Substitutions in a minibinder against an ATP synthase epsilon chain

The target is the ATP synthase epsilon chain from an unclassified Candidatus Peregrinibacteria bacterium.

Target sequence: MAFKFQITTPEKIVHTSMADSVTVPTADGEITILSNHMPLISAVKIGVLHVKHGKEEIYMAVDGGILKMDKGGLMILANSAERADDLIEEQVRKAQEDAKKAMEEKRTGTVEFTQAFAALERETMKLRAIRRSRSARGGSMSTNIGE

Starting binder sequence: MEREGKRAIKRIMMAFKRFMEANPGWKEEDLETFADRAVEQFSAVGYDPEEVREEIEKEAEKIKQ

Predicted starting complex, target first:
């Protein structure tokens, strides 16, 4: 009951696996795709992507794109995609803070403001992906203090 | 926002090209089918259908090269 899943950005293929389910933030809300899902093409919104295969779970921050599901499996083409496991929370929090400061320094309606807002959204979603990944494993992980 | 929309479409079509290069079973007819459906999806989120189609078709022609 697994299907082929691949997520690709302009820069690289970010992830290829078999999946039992993939939960995707779409324009119509968050949807969960299973092997028996009807053929579908939908817009992907910024948000957190969740892949399950057996006991393995992967969380990813995705930033816009399009998905296609058909007999060949699920393809996601994203503007950016980052696995939570590859992210360093301290760096993401700093990038989030920097984007917030840049927004406060820019005039609403300028290109610079729009770019800073997009960066803020992106870093915020990365933090959410990290936290969801940690929560899925948090009962067994010991990153409790001083680490 | 119009520049951001065109940039987003260009980046998604670039990702599609990379996907096709890594998955040689994909064909030109799959590209055209994908492009038609992508126009529907971008139009549904508020982009002008004619502008979306023009941009996607332009990028699809680059992929055929």
């Amino acid at each position: 009951m697994a299907f082929k899943f691949q997520i690709t950005t302009p820069e690289k293929i970010v992830h290829t696996s078999m999946a039992d389910s993939v939960t995707v933030p779409t324009a119509d809300g968050e949807i969960t795709i299973l092997s028996n899902h009807m053929p579908l093409i939908s817009a992907v919104k910024i948000g957190v992507l969740h892949v399950k295969h057996g006991k393995e779970e992967i969380y990813m921050a995705v930033d816009g794109g399009i998905l296609k599901m058909d007999k060949g499996g699920l393809m996601i083409l994203a503007n950016s995609a980052e696995r939570a496991d590859d992210l360093i929370e301290e760096q993401v929090r700093k990038a989030q803070e920097d984007a917030k400061k840049a927004m406060e320094e820019k005039r609403t309606g300028t290109v610079e403001f729009t770019q800073a807002f997009a960066a803020l959204e992106r870093e915020t979603m990365k933090l959410r992906a990290i936290r969801r990944s940690r929560s899925a494993r948090g009962g067994s992980m010991s990153t409790n203090i001083g680490e | 926002m119009e520049r951001e929309g065109k940039r987003a479409i260009k980046r998604i079509m670039m990702a599609f090209k990379r996907f096709m290069e890594a998955n040689p079973g994909w064909k030109e007819e799959d590209l055209e089918t994908f492009a038609d459906r992508a126009v529907e999806q971008f139009s549904a989120v508020g982009y002008d259908p004619e502008e979306v189609r023009e941009e996607i078709e332009k990028e699809a022609e680059k992929i055929k090269q």

All structures and binding changes described here are computed by a model, and none is measured.

The first variant changes binder Gln41 to Ile, in the second helix, and predicted binding is weaker. Gln41 lies against target Ile41, Ser42 and Ala43 and hydrogen bonds to the backbone of Ile41 and Ala43. An isoleucine side chain cannot make such bonds, which may matter in this sequence. The model finds no reliable placement for the variant, so the starting design remains the parent sequence.

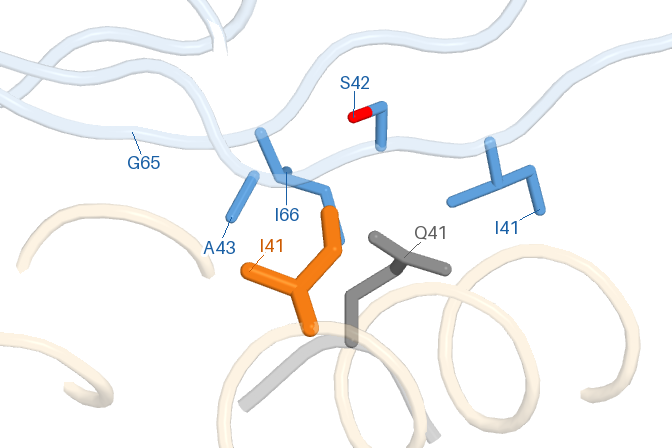
Gln41 to Ile, overlaid on the parent pose near target Ile41, Ser42, Ala43, Gly65 and Ile66, with the old side chain gray, the new one orange and target residues blue. These views use one predicted model apiece and draw its polar contacts as dashes; some don't hold up in repeat predictions, and the text doesn't count them.

With Arg37 to Glu, also in the binder's second helix, the modelled interface improves greatly. Arg37 rests against target Ile41. Glutamate keeps that contact and also meets target Lys68, forming a salt bridge, so the likely benefit is an attractive charge pair in place of a positive charge near a lysine. Elsewhere, binder Arg18 gains contact with target Ile13, and binder Glu4 draws away from target Thr114. This variant becomes the parent sequence.

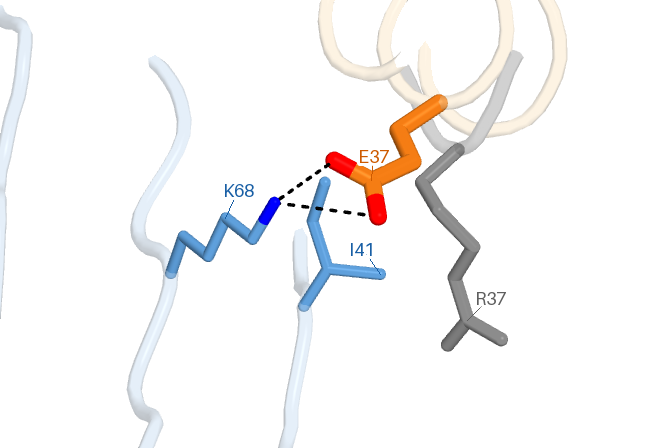
Arg37 to Glu, with target Ile41 and Lys68.

Changing Asn23 to Arg, in the binder's loop, is predicted to be very harmful. In the parent, Asn23 hydrogen bonds to target Lys4 and Gln6. The variant has no dependable bound structure, but arginine is probably too long to reproduce those bonds and would bring positive charge toward Lys4. Asn23 stays.

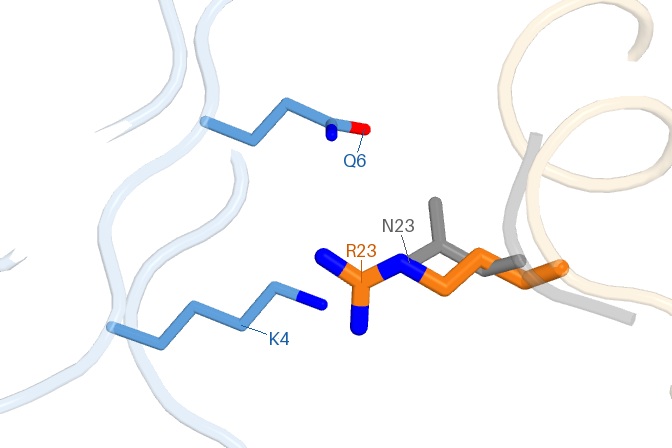
Arg11 aside, Asn23 to Ile is not shown; the view is Asn23 to Arg, overlaid on the parent pose with target Lys4 and Gln6.

Arg11 to Ile, in the binder's first helix, comes out far behind in the prediction. Arg11 touches target Pro10 and Asn79, forms a salt bridge with Glu11, and hydrogen bonds to both the side chain and backbone of Asn79. A short hydrocarbon side chain offers none of these polar interactions, which may be why the complex becomes uncertain. The substitution is dropped.

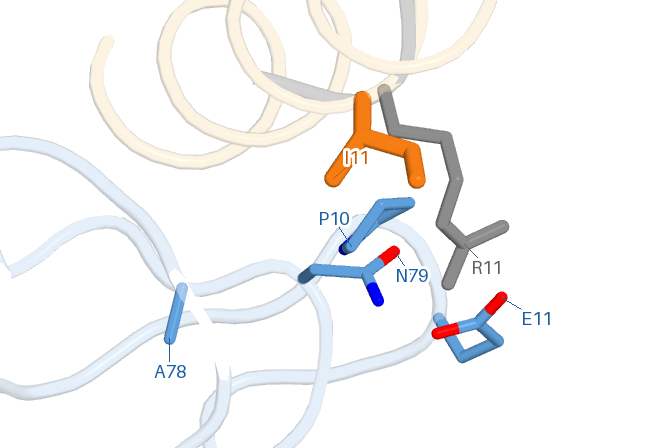
Arg11 to Ile, overlaid on the parent pose with target Pro10, Glu11, Ala78 and Asn79.

When binder Ala15 changes to Tyr, predicted affinity is much lower. This first-helix alanine nestles against target Thr9, Pro10 and Leu77. No convincing complex emerges with tyrosine, suggesting that its ring has no room where the helix lies so close to the target. The parent keeps alanine.

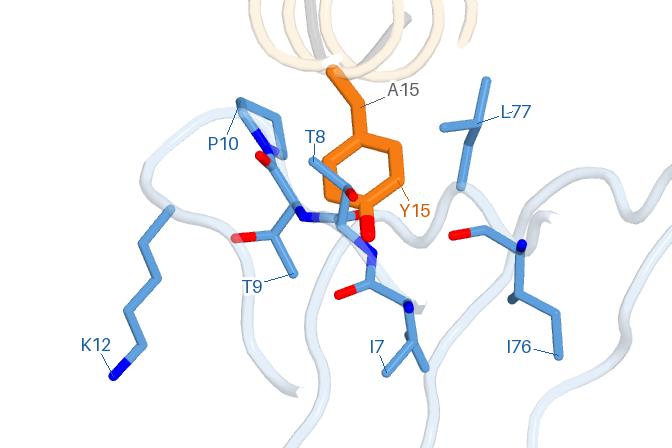
Ala15 to Tyr, overlaid on the parent pose with target Ile7 through Pro10, Lys12, Ile76 and Leu77.

Binder Arg11 to Lys makes the modelled interface deteriorate sharply, and the variant cannot be placed with confidence. Lysine preserves the charge but lacks arginine's flat guanidinium group, which can donate hydrogen bonds in several directions. Engaging target Glu11 and Asn79 together seems to take more than a positive charge, and Arg11 is retained.

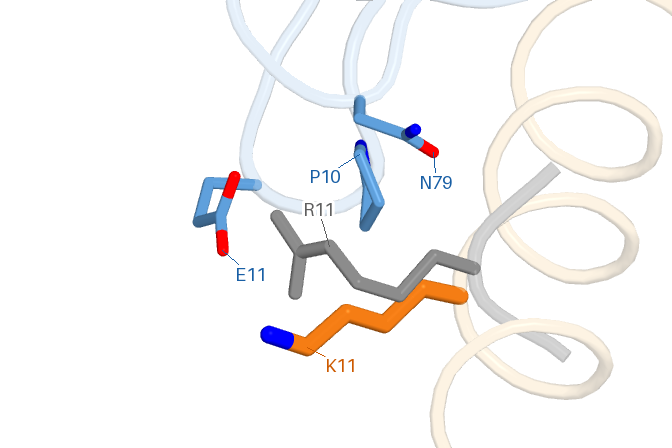
Arg11 to Lys, with target Pro10, Glu11 and Asn79.

Binder Gln41 to Ile is tried again, now alongside Glu37, and predicted binding is stronger. In this parent, Gln41 touches target Ile41, Ser42 and Ile66 and hydrogen bonds to the backbone of Ala43, but no longer to that of Ile41. The new isoleucine fits against all of these residues, while binder Arg18 loses contact with target Ile13. Nonpolar packing may now outweigh the reduced hydrogen bonding that is given up. Since only position 37 separates this variant from the first, the predicted effect of a substitution evidently depends on its background. This variant becomes the parent sequence.

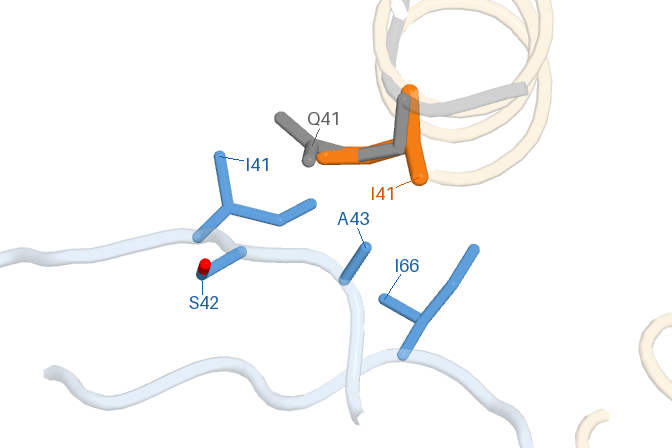
Gln41 to Ile, with target Ile41, Ser42, Ala43 and Ile66.

Met14 to Gln, in the binder's first helix, falls well behind in the prediction and yields no trustworthy complex. Met14 leans on target Pro10. Glutamine is similar in length, but its polar amide is probably a poorer partner for the nonpolar proline ring. Methionine stays.

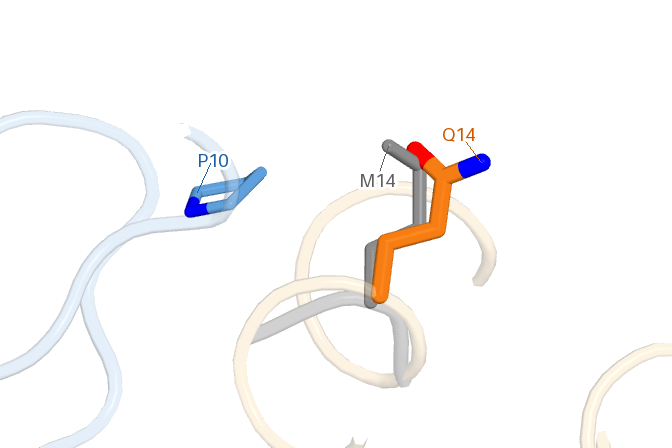
Met14 to Gln, overlaid on the parent pose with target Pro10.

Predicted binding is also far weaker for binder Asn23 to Tyr, whose position on the target is unresolved. Like arginine, tyrosine is much larger than asparagine, which suggests that the hydrogen bonds to target Lys4 and Gln6 depend on a compact polar group. The parent is unchanged.

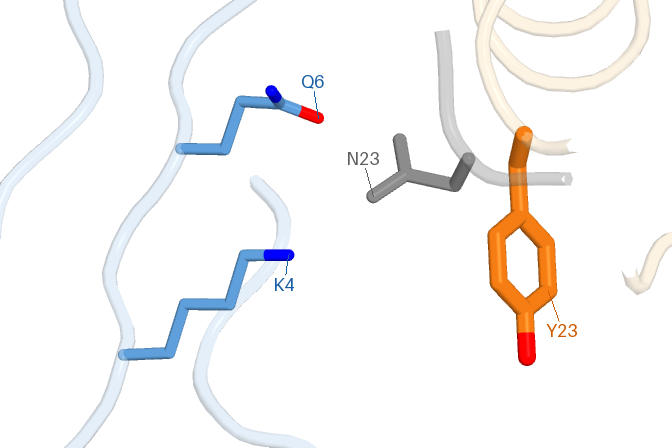
Asn23 to Tyr, overlaid on the parent pose with target Lys4 and Gln6.

Changing binder Glu37 to Ala lowers predicted affinity greatly, leaving no reliable bound structure. Alanine cannot form the salt bridge to target Lys68 and offers less surface to target Ile41. Because arginine and alanine both fare worse than glutamate, the negative charge itself appears valuable, beyond the removal of a positive one. Glu37 is kept.

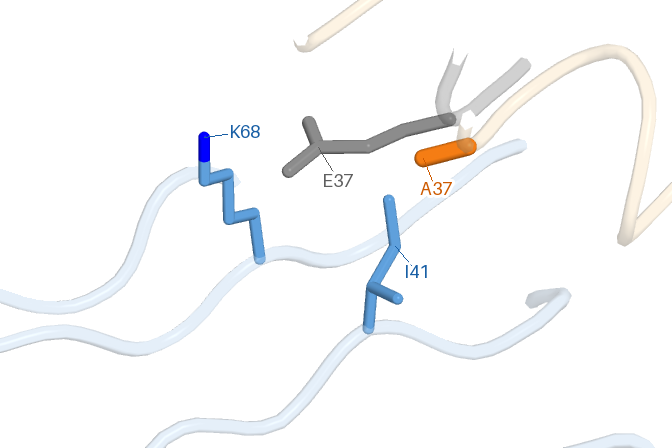
Glu37 to Ala, overlaid on the parent pose with target Ile41 and Lys68.

Glu4 to Ala, near the start of the binder's first helix, is predicted to be very harmful, and the complex is again uncertain. Glu4 only grazes target Thr114, so the contacts do not explain this result. The substitution is discarded.

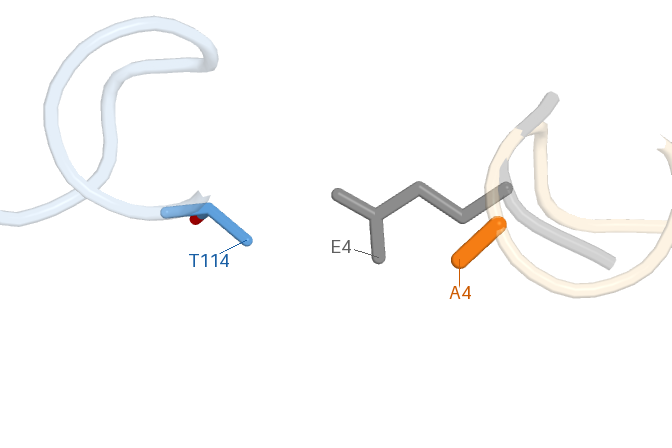
Glu4 to Ala, overlaid on the parent pose with target Thr114.

With binder Ala15 to Leu, the modelled interface deteriorates severely and no clear placement is found. Leucine would suit the nonpolar character of target Pro10 and Leu77, so its bulk is the more likely problem, as with tyrosine. Ala15 remains.

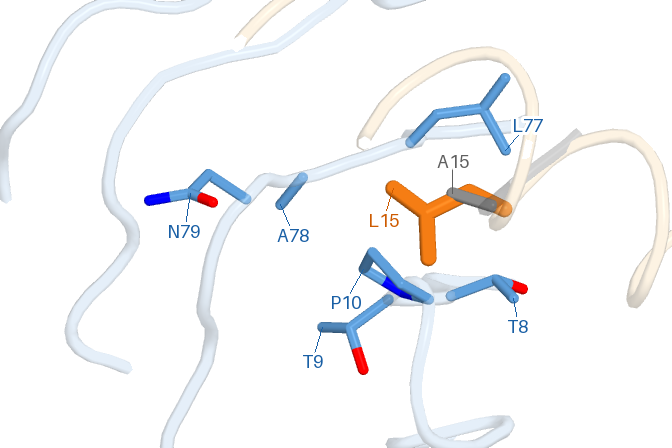
Ala15 to Leu, overlaid on the parent pose with target Thr8, Thr9, Pro10, Leu77, Ala78 and Asn79.

Binder Ala15 to Glu likewise gives much weaker predicted binding and no dependable complex. Glutamate probably crowds the same space beside target Thr9, Pro10 and Leu77, with the added cost of burying a charge. It is not carried forward.

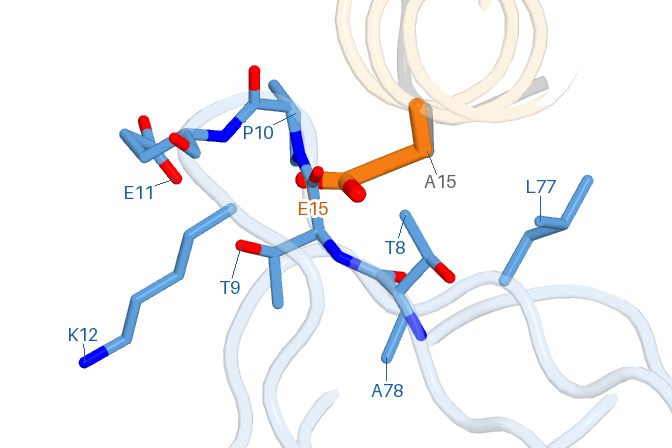
Ala15 to Glu, overlaid on the parent pose with target Thr8 through Lys12, Leu77 and Ala78.

Phe16 to Met, in the binder's first helix, comes out ahead in the prediction. Both side chains lie against target Met75 and Leu77. With methionine, binder Trp26 in the loop also reaches Met75, while binder Glu37 loses its close packing with target Lys68 but keeps the salt bridge. A slimmer, more flexible side chain may preserve the hydrophobic contact while letting the tryptophan settle in. This variant becomes the parent sequence.

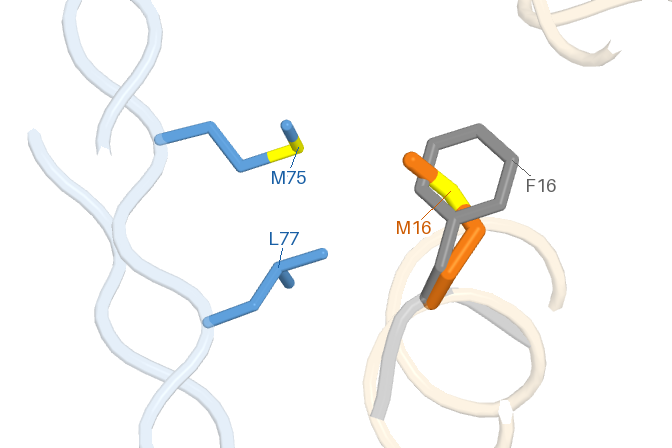
Phe16 to Met, with target Met75 and Leu77.

For binder Arg11 to Gln, predicted affinity is far lower and the binding arrangement is uncertain. Glutamine can hydrogen bond, but it is shorter and cannot form the salt bridge with target Glu11. Taken with isoleucine and lysine, this suggests that arginine's reach, charge and bonds to target Asn79 work together. Arg11 stays.

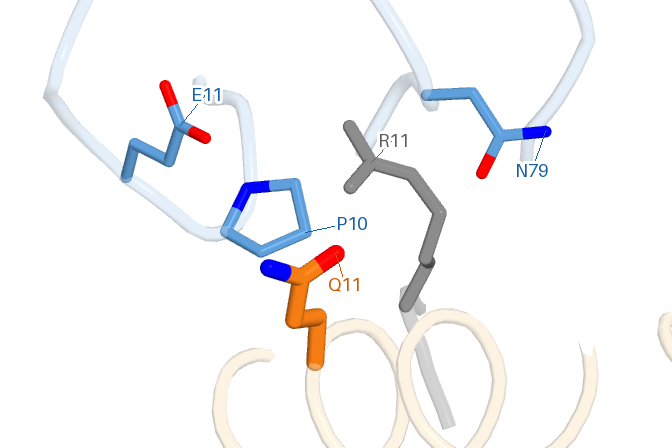
Arg11 to Gln, with target Pro10, Glu11 and Asn79.

Binder Ala15 to Leu, repeated in the parent containing Met16, is again predicted to be very harmful and gives no credible complex. Alanine still sits against target Thr9, Pro10 and Leu77, and slimming its neighbour apparently opens no room for leucine. The parent is retained.

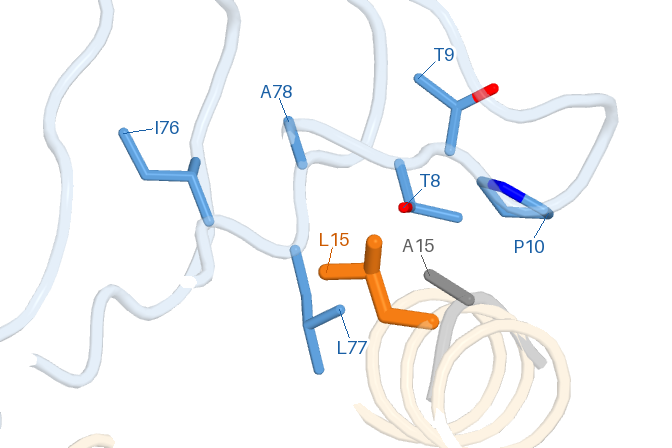
Ala15 to Leu, overlaid on the parent pose with target Thr8, Thr9, Pro10, Ile76, Leu77 and Ala78.

The best design combines Arg37 to Glu, Gln41 to Ile and Phe16 to Met. Its predicted binding is much stronger than that of the starting design, and its interface is modelled with confidence.

Final binder sequence: MEREGKRAIKRIMMAMKRFMEANPGWKEEDLETFADEAVEIFSAVGYDPEEVREEIEKEAEKIKQ

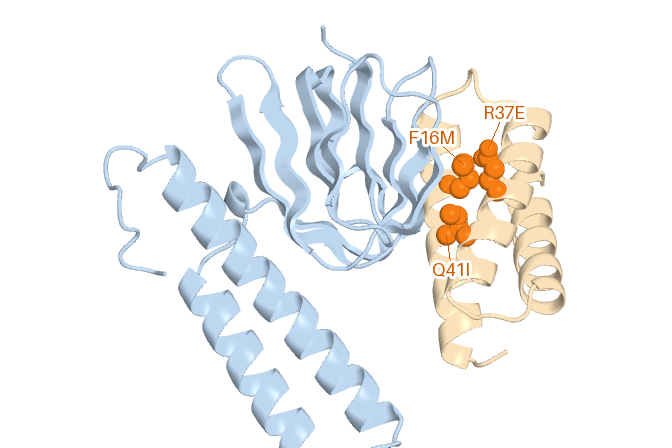
The whole final complex, with the target pale blue, the binder pale orange and the side chains that differ from the start as orange spheres.

Against this target, the predictions favor a binder that covers the hydrophobic strand residues Ile41, Ile66, Met75 and Leu77. Binder Ile12, Met16, Phe19, Trp26, Phe34, Ile41 and Phe42 supply that cover, although only positions 16 and 41 were varied. Flexible methionine is preferred to phenylalanine at 16, and isoleucine is preferred to glutamine at 41 only once Glu37 is present. Beside target Pro10, the binder does best with nonpolar methionine at 14 and small alanine at 15.

Around this patch, the predictions favor closely matched polar groups on the binder: arginine at 11 for target Glu11 and Asn79, asparagine at 23 for target Lys4 and Gln6, and glutamate at 37 for target Lys68. Binder Arg18, which was not varied, adds hydrogen bonds to the backbone of target Pro10 and Glu11. The changes to avoid are added bulk at binder positions 15 and 23, a polar amide at 14, loss of the negative charge at 37, and replacement of Arg11, even by lysine. Binder Glu4 is also best kept, though its contacts do not show why.